Side-chain requirements of a minibinder against shikimate dehydrogenase

The site on shikimate dehydrogenase (NADP(+)) poses a mixed chemical problem. Nonpolar side chains lie among charged groups and exposed loop backbone, so a binder must cover greasy surface without leaving buried polar groups unpartnered. The starting design is a 93-residue minibinder rich in acidic and aromatic residues. Every structure and binding effect described here is computed rather than measured.

Target sequence: MITGKTRLIAHLGFPTESFRAPMIYNPYFARHGIDAVVVPMGCKAEDYPDFLRLVFRLSNIHGALVTMPHKVTTMALLDEASTTARVAGSCNAIRLAPDGRLIGDMFDGEGFVRGALRKGVVLDGARALVVGAGGVGSAIAASLAAAGLRELAVHDFHAPTAEALAARLRQHYPALAVTTGSNDPDGFDVVVNATPLGMSEGDLLPMDVSRIAASTFVGEVVMKHEITPFLAAARDRGCRFQVGTDMLFEQIPAYLEFFGFRSATAEELREVAELS

Starting binder sequence: MESADFFKDVVEDHLPEFDAEEFEDEFEDYSYDYMENEFDEESDDFSDAFDFVFDEFSDEYGIDKDSENLLEINYAFFFLFFDLFFEFFYFNK

Predicted complex (target, then binder):
């Protein structure tokens, strides 16, 4: 039950009809006696800068989740952004510092990293390839870099996109070997499909799967009921792999921690999502 | 962000009258109208939404379906659409 003591988390985006996060967070809060609620708040881009400034002046706003179309424009409105958000060029979570500064972060890629670590992948000193340097690919690359990689290859079918991400990675991680221009998975410990390839029947594969070693960990952002052709190929080669839903549920504990709540397991969150 | 740059580069090569600022404003409003009026969360998926939005874009900009450039524009738009609606489709079963 919502009362005047309930802490509000603003879920900022547009449109709101399809927001799924409230359907996970709010049952989770209720189940665990946490007096907080995620509230969808639809705001068009033209009003967003003013709205964001005002919403954090409310006494009962505990934080914000930010989704499309505001993740990039939020970056200019923050007083402070994490290294991950700066490398990704986007922000999906905001909190107030004790001194009133707006602090932003990006947790899309943290779900990938946490999921991989839970499956036994050693990321410190690893070589990773990320195919797709758009919004979610940049977030994954940023979180992988933060995990202590020796080498990170980023690829995009639009070469300038990959080059821009590589420049941000080199700026923030000068000791990290960053390369572009190839989607060849040979020799990598981790490979990621961060493109929409696999969402539609007949899509090309994001890389030559015949060059993926059995020891390589394989992941993707594509979420479907059936296993994708990319992950099916990885499975058939004996690779450990991570599906798109693993990434999704593994990131939510990071948001809870960022907002100062007790953390959850991905398992607990999946149970709550299935009941809704 | 970077997918919008990809799309812009592709579209400027093929649609010289394209206005990126006007597109961004209209795309947001159009997406809102689609999600309220046309999208059926129970029966539609990512591909259905993409096909609908791309068809409306193609009609607005007069892109001939027999154009040899259609595939490149479609592909760039696919990546743009994915970046914009990624989180919306994460929980679809």
């Amino acid at each position: 039950m919502i009362t005047g003591k309930t802490r509000l988390i603003a879920h900022l985006g547009f449109p709101t009809e399809s927001f799924r996060a409230p359907m996970i967070y709010n049952p989770y809060f209720a189940r665990h006696g946490i007096d907080a609620v995620v509230v969808p708040m639809g705001c068009k881009a033209e009003d967003y800068p003013d709205f964001l400034r005002l919403v954090f002046r409310l006494s009962n706003i505990h934080g914000a989740l930010v989704t499309m179309p505001h993740k990039v424009t939020t970056m200019a409105l923050l007083d402070e952004a994490s290294t991950t958000a700066r490398v990704a060029g986007s922000c999906n979570a905001i909190r107030l510092a004790p001194d009133g500064r707006l602090i932003g972060d990006m947790f899309d890629g943290e779900g990938f990293v946490r999921g991989a670590l839970r499956k036994g992948v050693v990321l410190d000193g690893a070589r990773a390839l990320v195919v797709g340097a758009g919004g979610v690919g940049s977030a994954i690359a940023a979180s992988l870099a933060a995990a202590g990689l020796r080498e990170l290859a980023v690829h995009d079918f639009h070469a300038p996109t990959a080059e821009a991400l590589a420049a941000r990675l080199r700026q923030h991680y000068p000791a990290l070997a960053v390369t572009t221009g190839s989607n060849d998975p040979d020799g990598f410990d981790v490979v990621v499909n961060a493109t929409p390839l696999g969402m539609s029947e007949g899509d090309l594969l994001p890389m030559d799967v015949s060059r993926i070693a059995a020891s390589t960990f394989v992941g993707e952002v594509v979420m479907k009921h059936e296993i994708t052709p990319f992950l099916a190929a990885a499975r058939d080669r004996g690779c450990r792999f991570q599906v798109g839903t693993d990434m999704l549920f593994e990131q939510i504990p990071a948001y809870l921690e960022f907002f100062g709540f007790r953390s959850a397991t991905a398992e607990e969150l999946r149970e709550v999502a299935e009941l809704s | 962000m970077e997918s919008a740059d990809f799309f812009k580069d592709v579209v400027e090569d093929h649609l010289p009258e394209f206005d990126a600022e006007e597109f961004e404003d209209e795309f947001e409003d159009y997406s809102y109208d689609y999600m309220e009026n046309e999208f059926d969360e129970e029966s539609d998926d990512f591909s259905d939404a993409f096909d609908f939005v791309f068809d409306e874009f193609s009609d607005e900009y007069g892109i001939d379906k027999d154009s040899e450039n259609l595939l490149e524009i479609n592909y760039a738009f696919f990546f743009l659409f994915f970046d914009l609606f990624f989180e919306f489709f994460y929980f679809n079963k």

1. The first variant combines E28Q in binder helix 2 with Y75F in helix 4. The starting design has no reliable placement on the target, so neither original residue has assignable contacts. The pair likely makes the design a looser binder and is dropped. The variant also lacks a defined pose, leaving the result without a structural explanation.

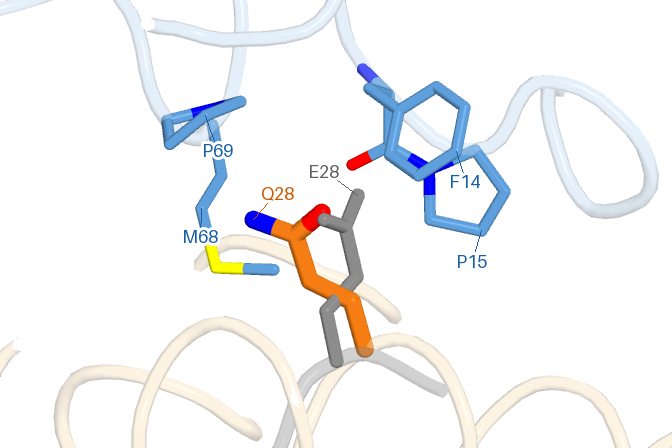
E28Q, with the old binder laid onto the new pose, showing the old side chain in gray, the new one in orange and target Phe14, Pro15, Met68 and Pro69 in blue. Each close-up shows one of several predicted models, with close polar atoms joined by dashes; a bond that most other predictions lack is treated as absent in the text.

2. F6W enlarges an aromatic residue in binder helix 1, whose contacts are likewise unknown. Following this mutation, the complex is predicted to be less stable, and the starting sequence remains the working design. The binder still cannot be placed with confidence, so no contact accounts for the loss.

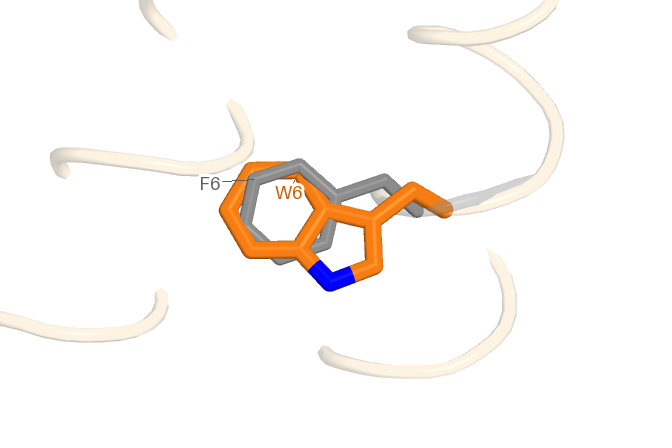
F6W, with the old binder laid onto the new pose and no target residue near enough to be drawn.

3. F78M replaces a rigid ring in helix 4, also without assignable contacts, with a flexible thioether. This variant is thought to be better able to bind the target and becomes the working design. The binder now adopts a defined pose, with Met78 against target Pro196. The slimmer side chain may let the helix settle beside this target loop.

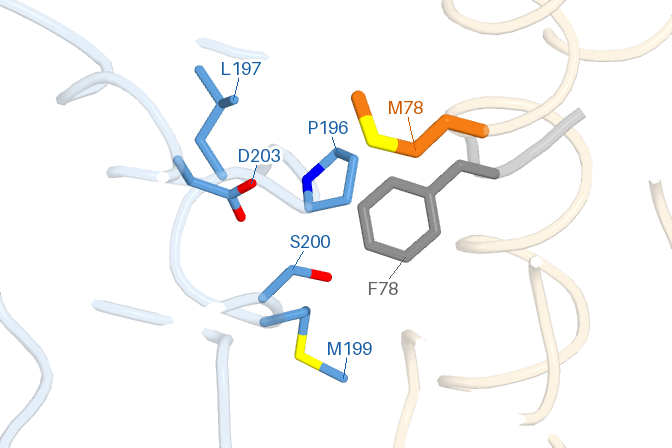
F78M, with target Pro196, Leu197, Met199, Ser200 and Asp203.

4. F6W is now made in the Met78 background, where binder Phe6 rests on target His158. The mutation likely makes the design a much tighter binder and is kept. Trp6 touches both Phe157 and His158 of the target. The pose shifts: binder Ser47 meets target Ser200, binder Leu84 leaves target Met68, and binder Glu36 moves away from the like-charged target Glu17. The larger indole probably covers the aromatic patch better, although variant 2 suggests that this helps only once the binder is suitably seated.

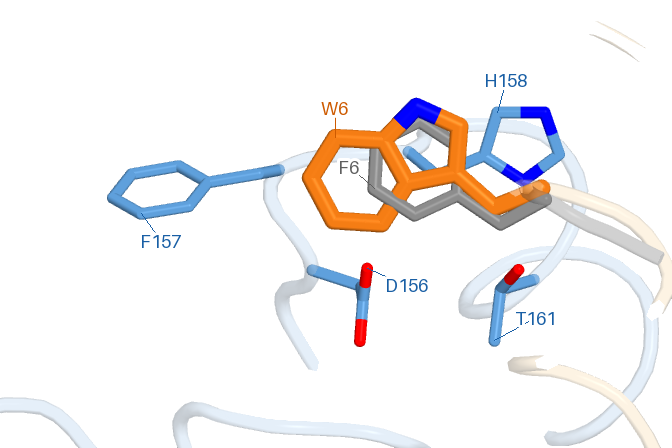
F6W, with target Asp156, Phe157, His158 and Thr161.

5. F82I alters a helix 4 residue that contacts target Val136, Thr195, Pro196, Met199 and Val221. Following the mutation, the modelled complex is far less stable, and Phe82 stays. The variant has no dependable pose. Isoleucine is nonpolar too, but its shorter, branched side chain probably cannot fill the space the ring occupies.

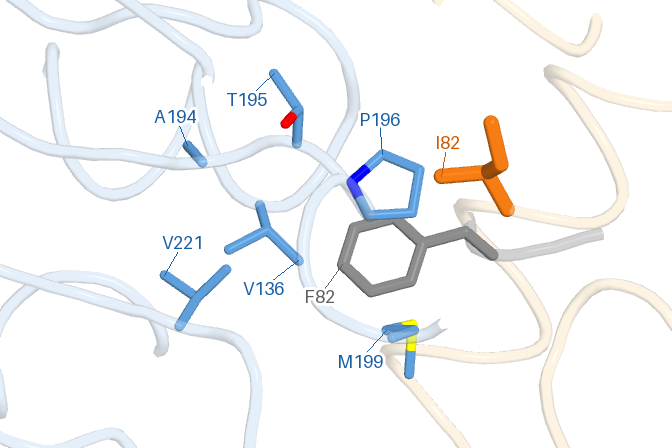
F82I, with target Val136, Ala194, Thr195, Pro196, Met199 and Val221.

6. D83N changes a helix 4 aspartate that lies against target Gly134 and hydrogen-bonds to the backbone of Gly135. The variant is predicted to be much less able to bind and is discarded. Its placement becomes uncertain. Because asparagine is nearly the same size, the loss suggests that this glycine-rich stretch favors a charged acceptor for its backbone NH.

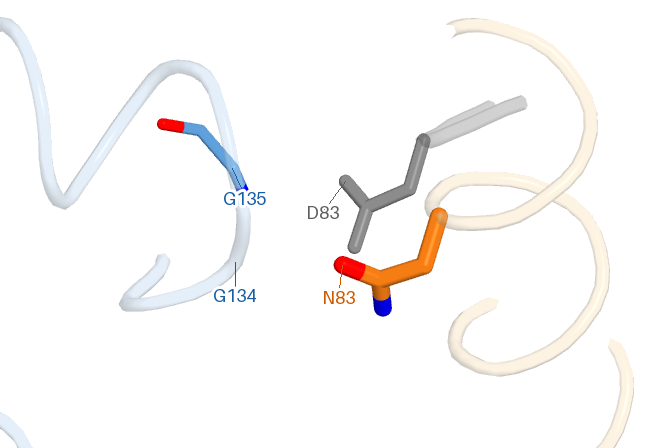
D83N, with the variant laid onto the earlier design's pose beside target Gly134 and Gly135.

7. F88M replaces a helix 4 ring that touches target Pro15, Ser18 and Met68. The mutation is expected to give a looser binder and is not kept. Of those partners, Met88 retains only Met68. The pose shifts, and binder Phe91 trades target Arg20 for Asp108, while binder Phe86 and Glu87 gain contacts. These apparently do not make up for the surface the ring covered.

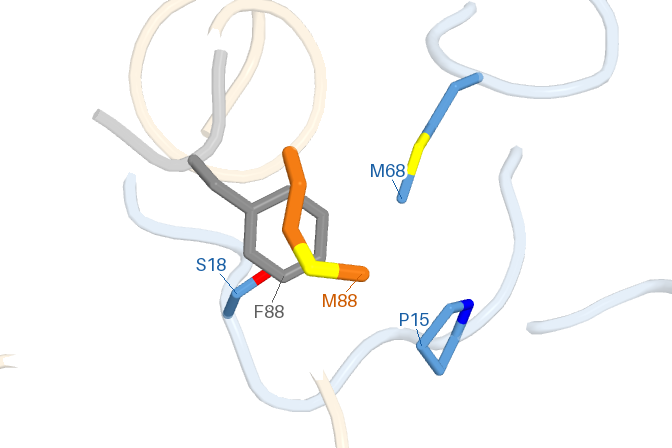
F88M, with target Pro15, Ser18 and Met68.

8. E87L removes a helix 4 carboxylate that forms a salt bridge with target Lys71 and hydrogen-bonds to target Thr67 and the Met68 backbone, while lying near the like-charged target Asp108. Following the mutation, the computed complex is far less stable, so Glu87 stays. No reliable pose remains. Losing the polar network probably costs more than relief from repulsion returns.

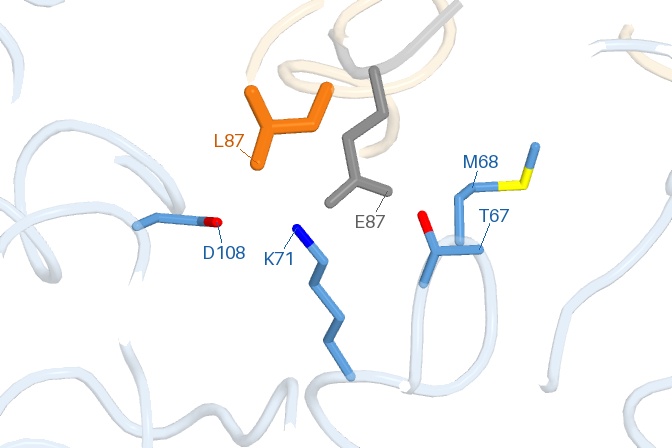
E87L, with target Thr67, Met68, Lys71 and Asp108.

9. E87F replaces the same glutamate, and F91Y adds a hydroxyl to a binder loop residue touching target Arg20 and Leu248. This variant is predicted to be much less able to bind and is set aside. Phe87 lies against target Lys71, Asp108 and Val136, and Tyr91 against target Asp108, Met247, Leu248 and Gln251. Covering charged groups with a ring while losing the salt bridge is a plausible cause, but the two mutations' effects cannot be separated.

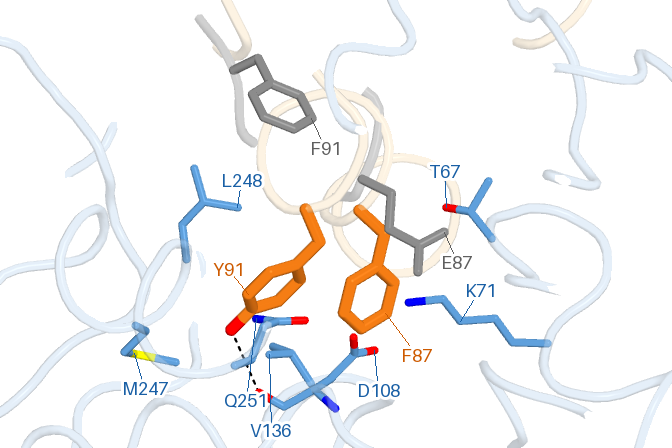
E87F and F91Y, with the old binder laid onto the new pose, among target residues including Lys71, Asp108, Val136, Met247, Leu248 and Gln251.

10. F86M changes a helix 4 residue resting on target Val136 and Val221, and K93R changes the binder's terminal residue, which only grazes target His225. Together they likely make a tighter binder, and both enter the working design. In a shifted pose, Met86 keeps both valines and adds target Met223. Arg93 hydrogen-bonds to target Ser18 and the Pro15 backbone, touches Phe19 and Thr67, and pairs its backbone with those of Arg20 and Ala21. Anchoring of the tail may explain the gain, though neither mutation is tested alone.

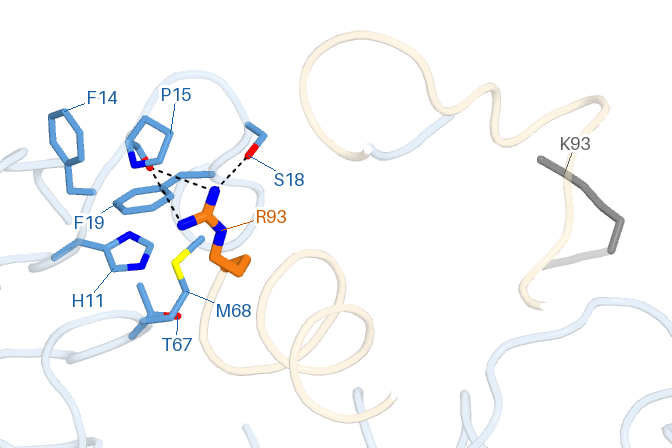
K93R, with the old binder laid onto the new pose, among target residues including Pro15, Ser18, Phe19 and Thr67.

11. F79T removes a helix 4 ring that contacts target Phe157, Thr195, Pro196 and Leu197, while E87D shortens the acid paired with target Lys71. Following both mutations, the complex is predicted to be about equally stable, and the working design is unchanged. Thr79 only brushes Phe157, whereas Asp87 preserves the salt bridge, consistent with charge mattering more than length there. New contacts, including a salt bridge from binder Glu2 to target Arg168, may offset the lost packing, although other polar contacts disappear.

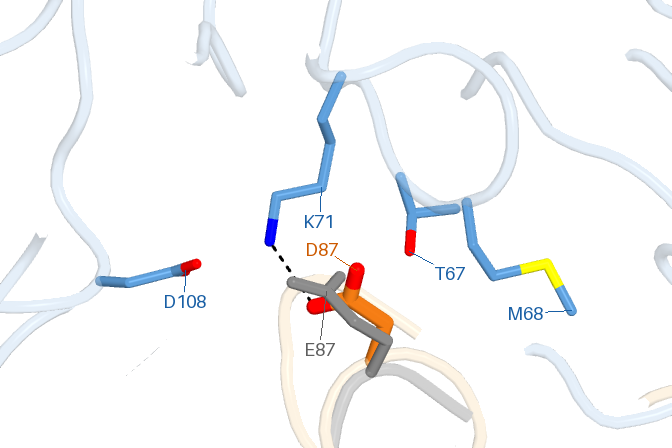
E87D, with target Thr67, Met68, Lys71 and Asp108.

12. R93P replaces the arginine that engages target Pro15, Ser18 through Ala21, and Thr67. The variant is expected to be less able to bind, so Arg93 is retained. Pro93 instead lies against target Asn92 and Tyr255, and the binder's own Asn92 loses its backbone hydrogen bond to target His11. Proline has neither a backbone NH nor a guanidinium group, which probably undoes the tail's hydrogen bonding.

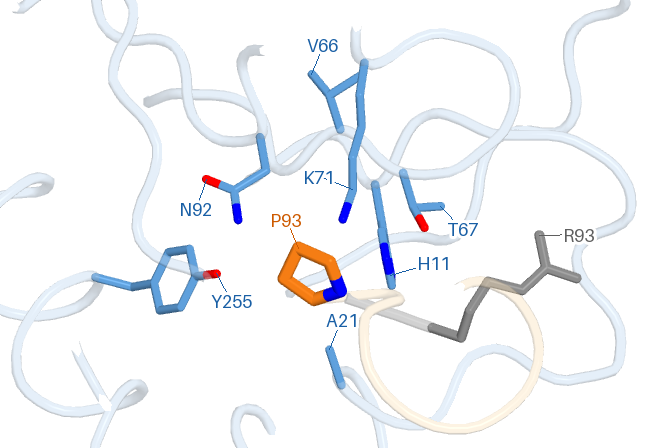
R93P, with the old binder laid onto the new pose, among target residues including His11, Ala21, Thr67, Asn92 and Tyr255.

13. Y90F removes the hydroxyl from a helix 4 residue touching target Met223 and Leu248. It likely makes the binder neither tighter nor looser and is not adopted. Phe90 keeps Met223 but loses Leu248, suggesting that the hydroxyl and that contact contribute little.

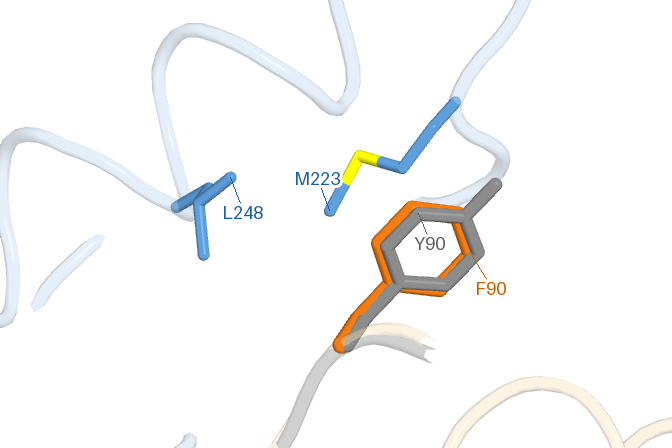
Y90F, with target Met223 and Leu248.

14. D45Q neutralizes a binder loop residue in marginal contact with target Lys224. Following the mutation, the modelled complex is about as stable as before, and Asp45 stays. Gln45 finds no consistent partner, as might be expected at the edge of the interface.

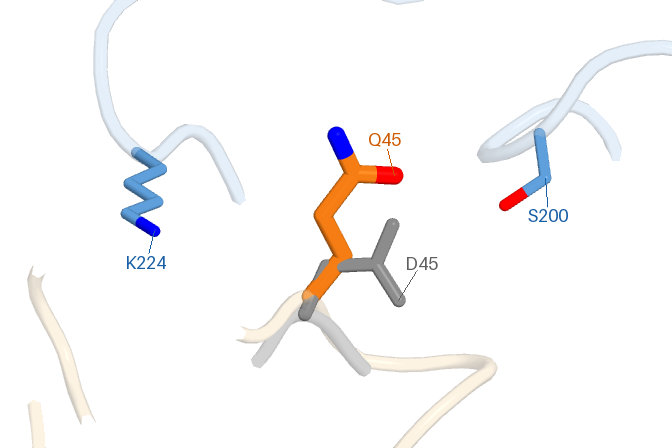
D45Q, with target Ser200 and Lys224.

15. W6F restores the original residue where binder Trp6 spans target Phe157 and His158. The variant is predicted to be far less able to bind, and Trp6 is retained. Phe6 reaches only His158. Binder Ala4 also loses its backbone hydrogen bond to target Thr161, and binder Asp83 loses target Gly134 and Gly135. Together with variant 4, this suggests that the indole helps hold other parts of the interface in place.

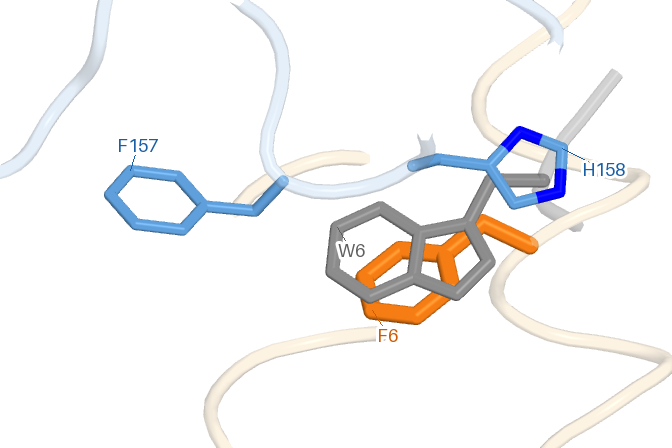
W6F, with target Phe157 and His158.

The best design overall is variant 10, which carries F6W, F78M, F86M and K93R. It is predicted to bind far better than the starting design, and its interface is modelled with confidence.

Final binder sequence: MESADWFKDVVEDHLPEFDAEEFEDEFEDYSYDYMENEFDEESDDFSDAFDFVFDEFSDEYGIDKDSENLLEINYAFMFLFFDLFMEFFYFNR

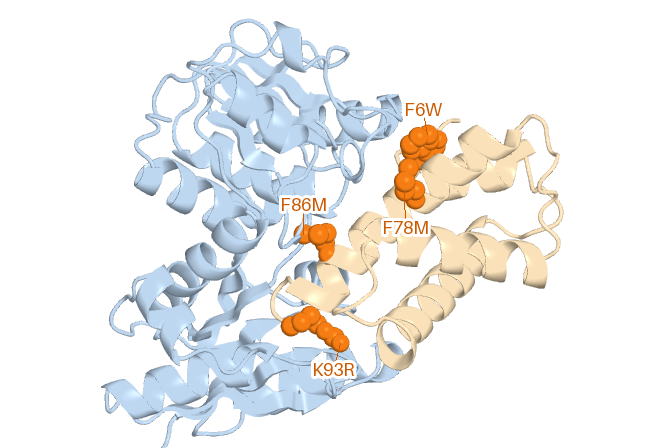
The whole final complex, with the target in pale blue, the binder in pale orange and the side chains that differ from the start as orange spheres.

The predictions favor a binder whose helix 4 combines closely fitted nonpolar side chains with well-placed acids. Methionine suits binder position 78 beside target Pro196, while phenylalanine is preferred at 82, against target Pro196 and Val221, and at 88, against target Ser18 and Met68. Carboxylates are favored at 83, facing the target Gly135 backbone, and at 87, facing target Lys71.

Outside that helix, the seated binder is predicted to benefit from tryptophan at position 6, across target Phe157 and His158, and from a hydrogen-bonding tail ending in Arg93, whose gain is seen only together with Met86. Binder positions 45 and 90 tolerate the mutations tried, and 79 accepts threonine alongside E87D. The predictions argue against smaller side chains at 82, 88 or a seated position 6, loss of charge at 83 or 87, and proline at 93.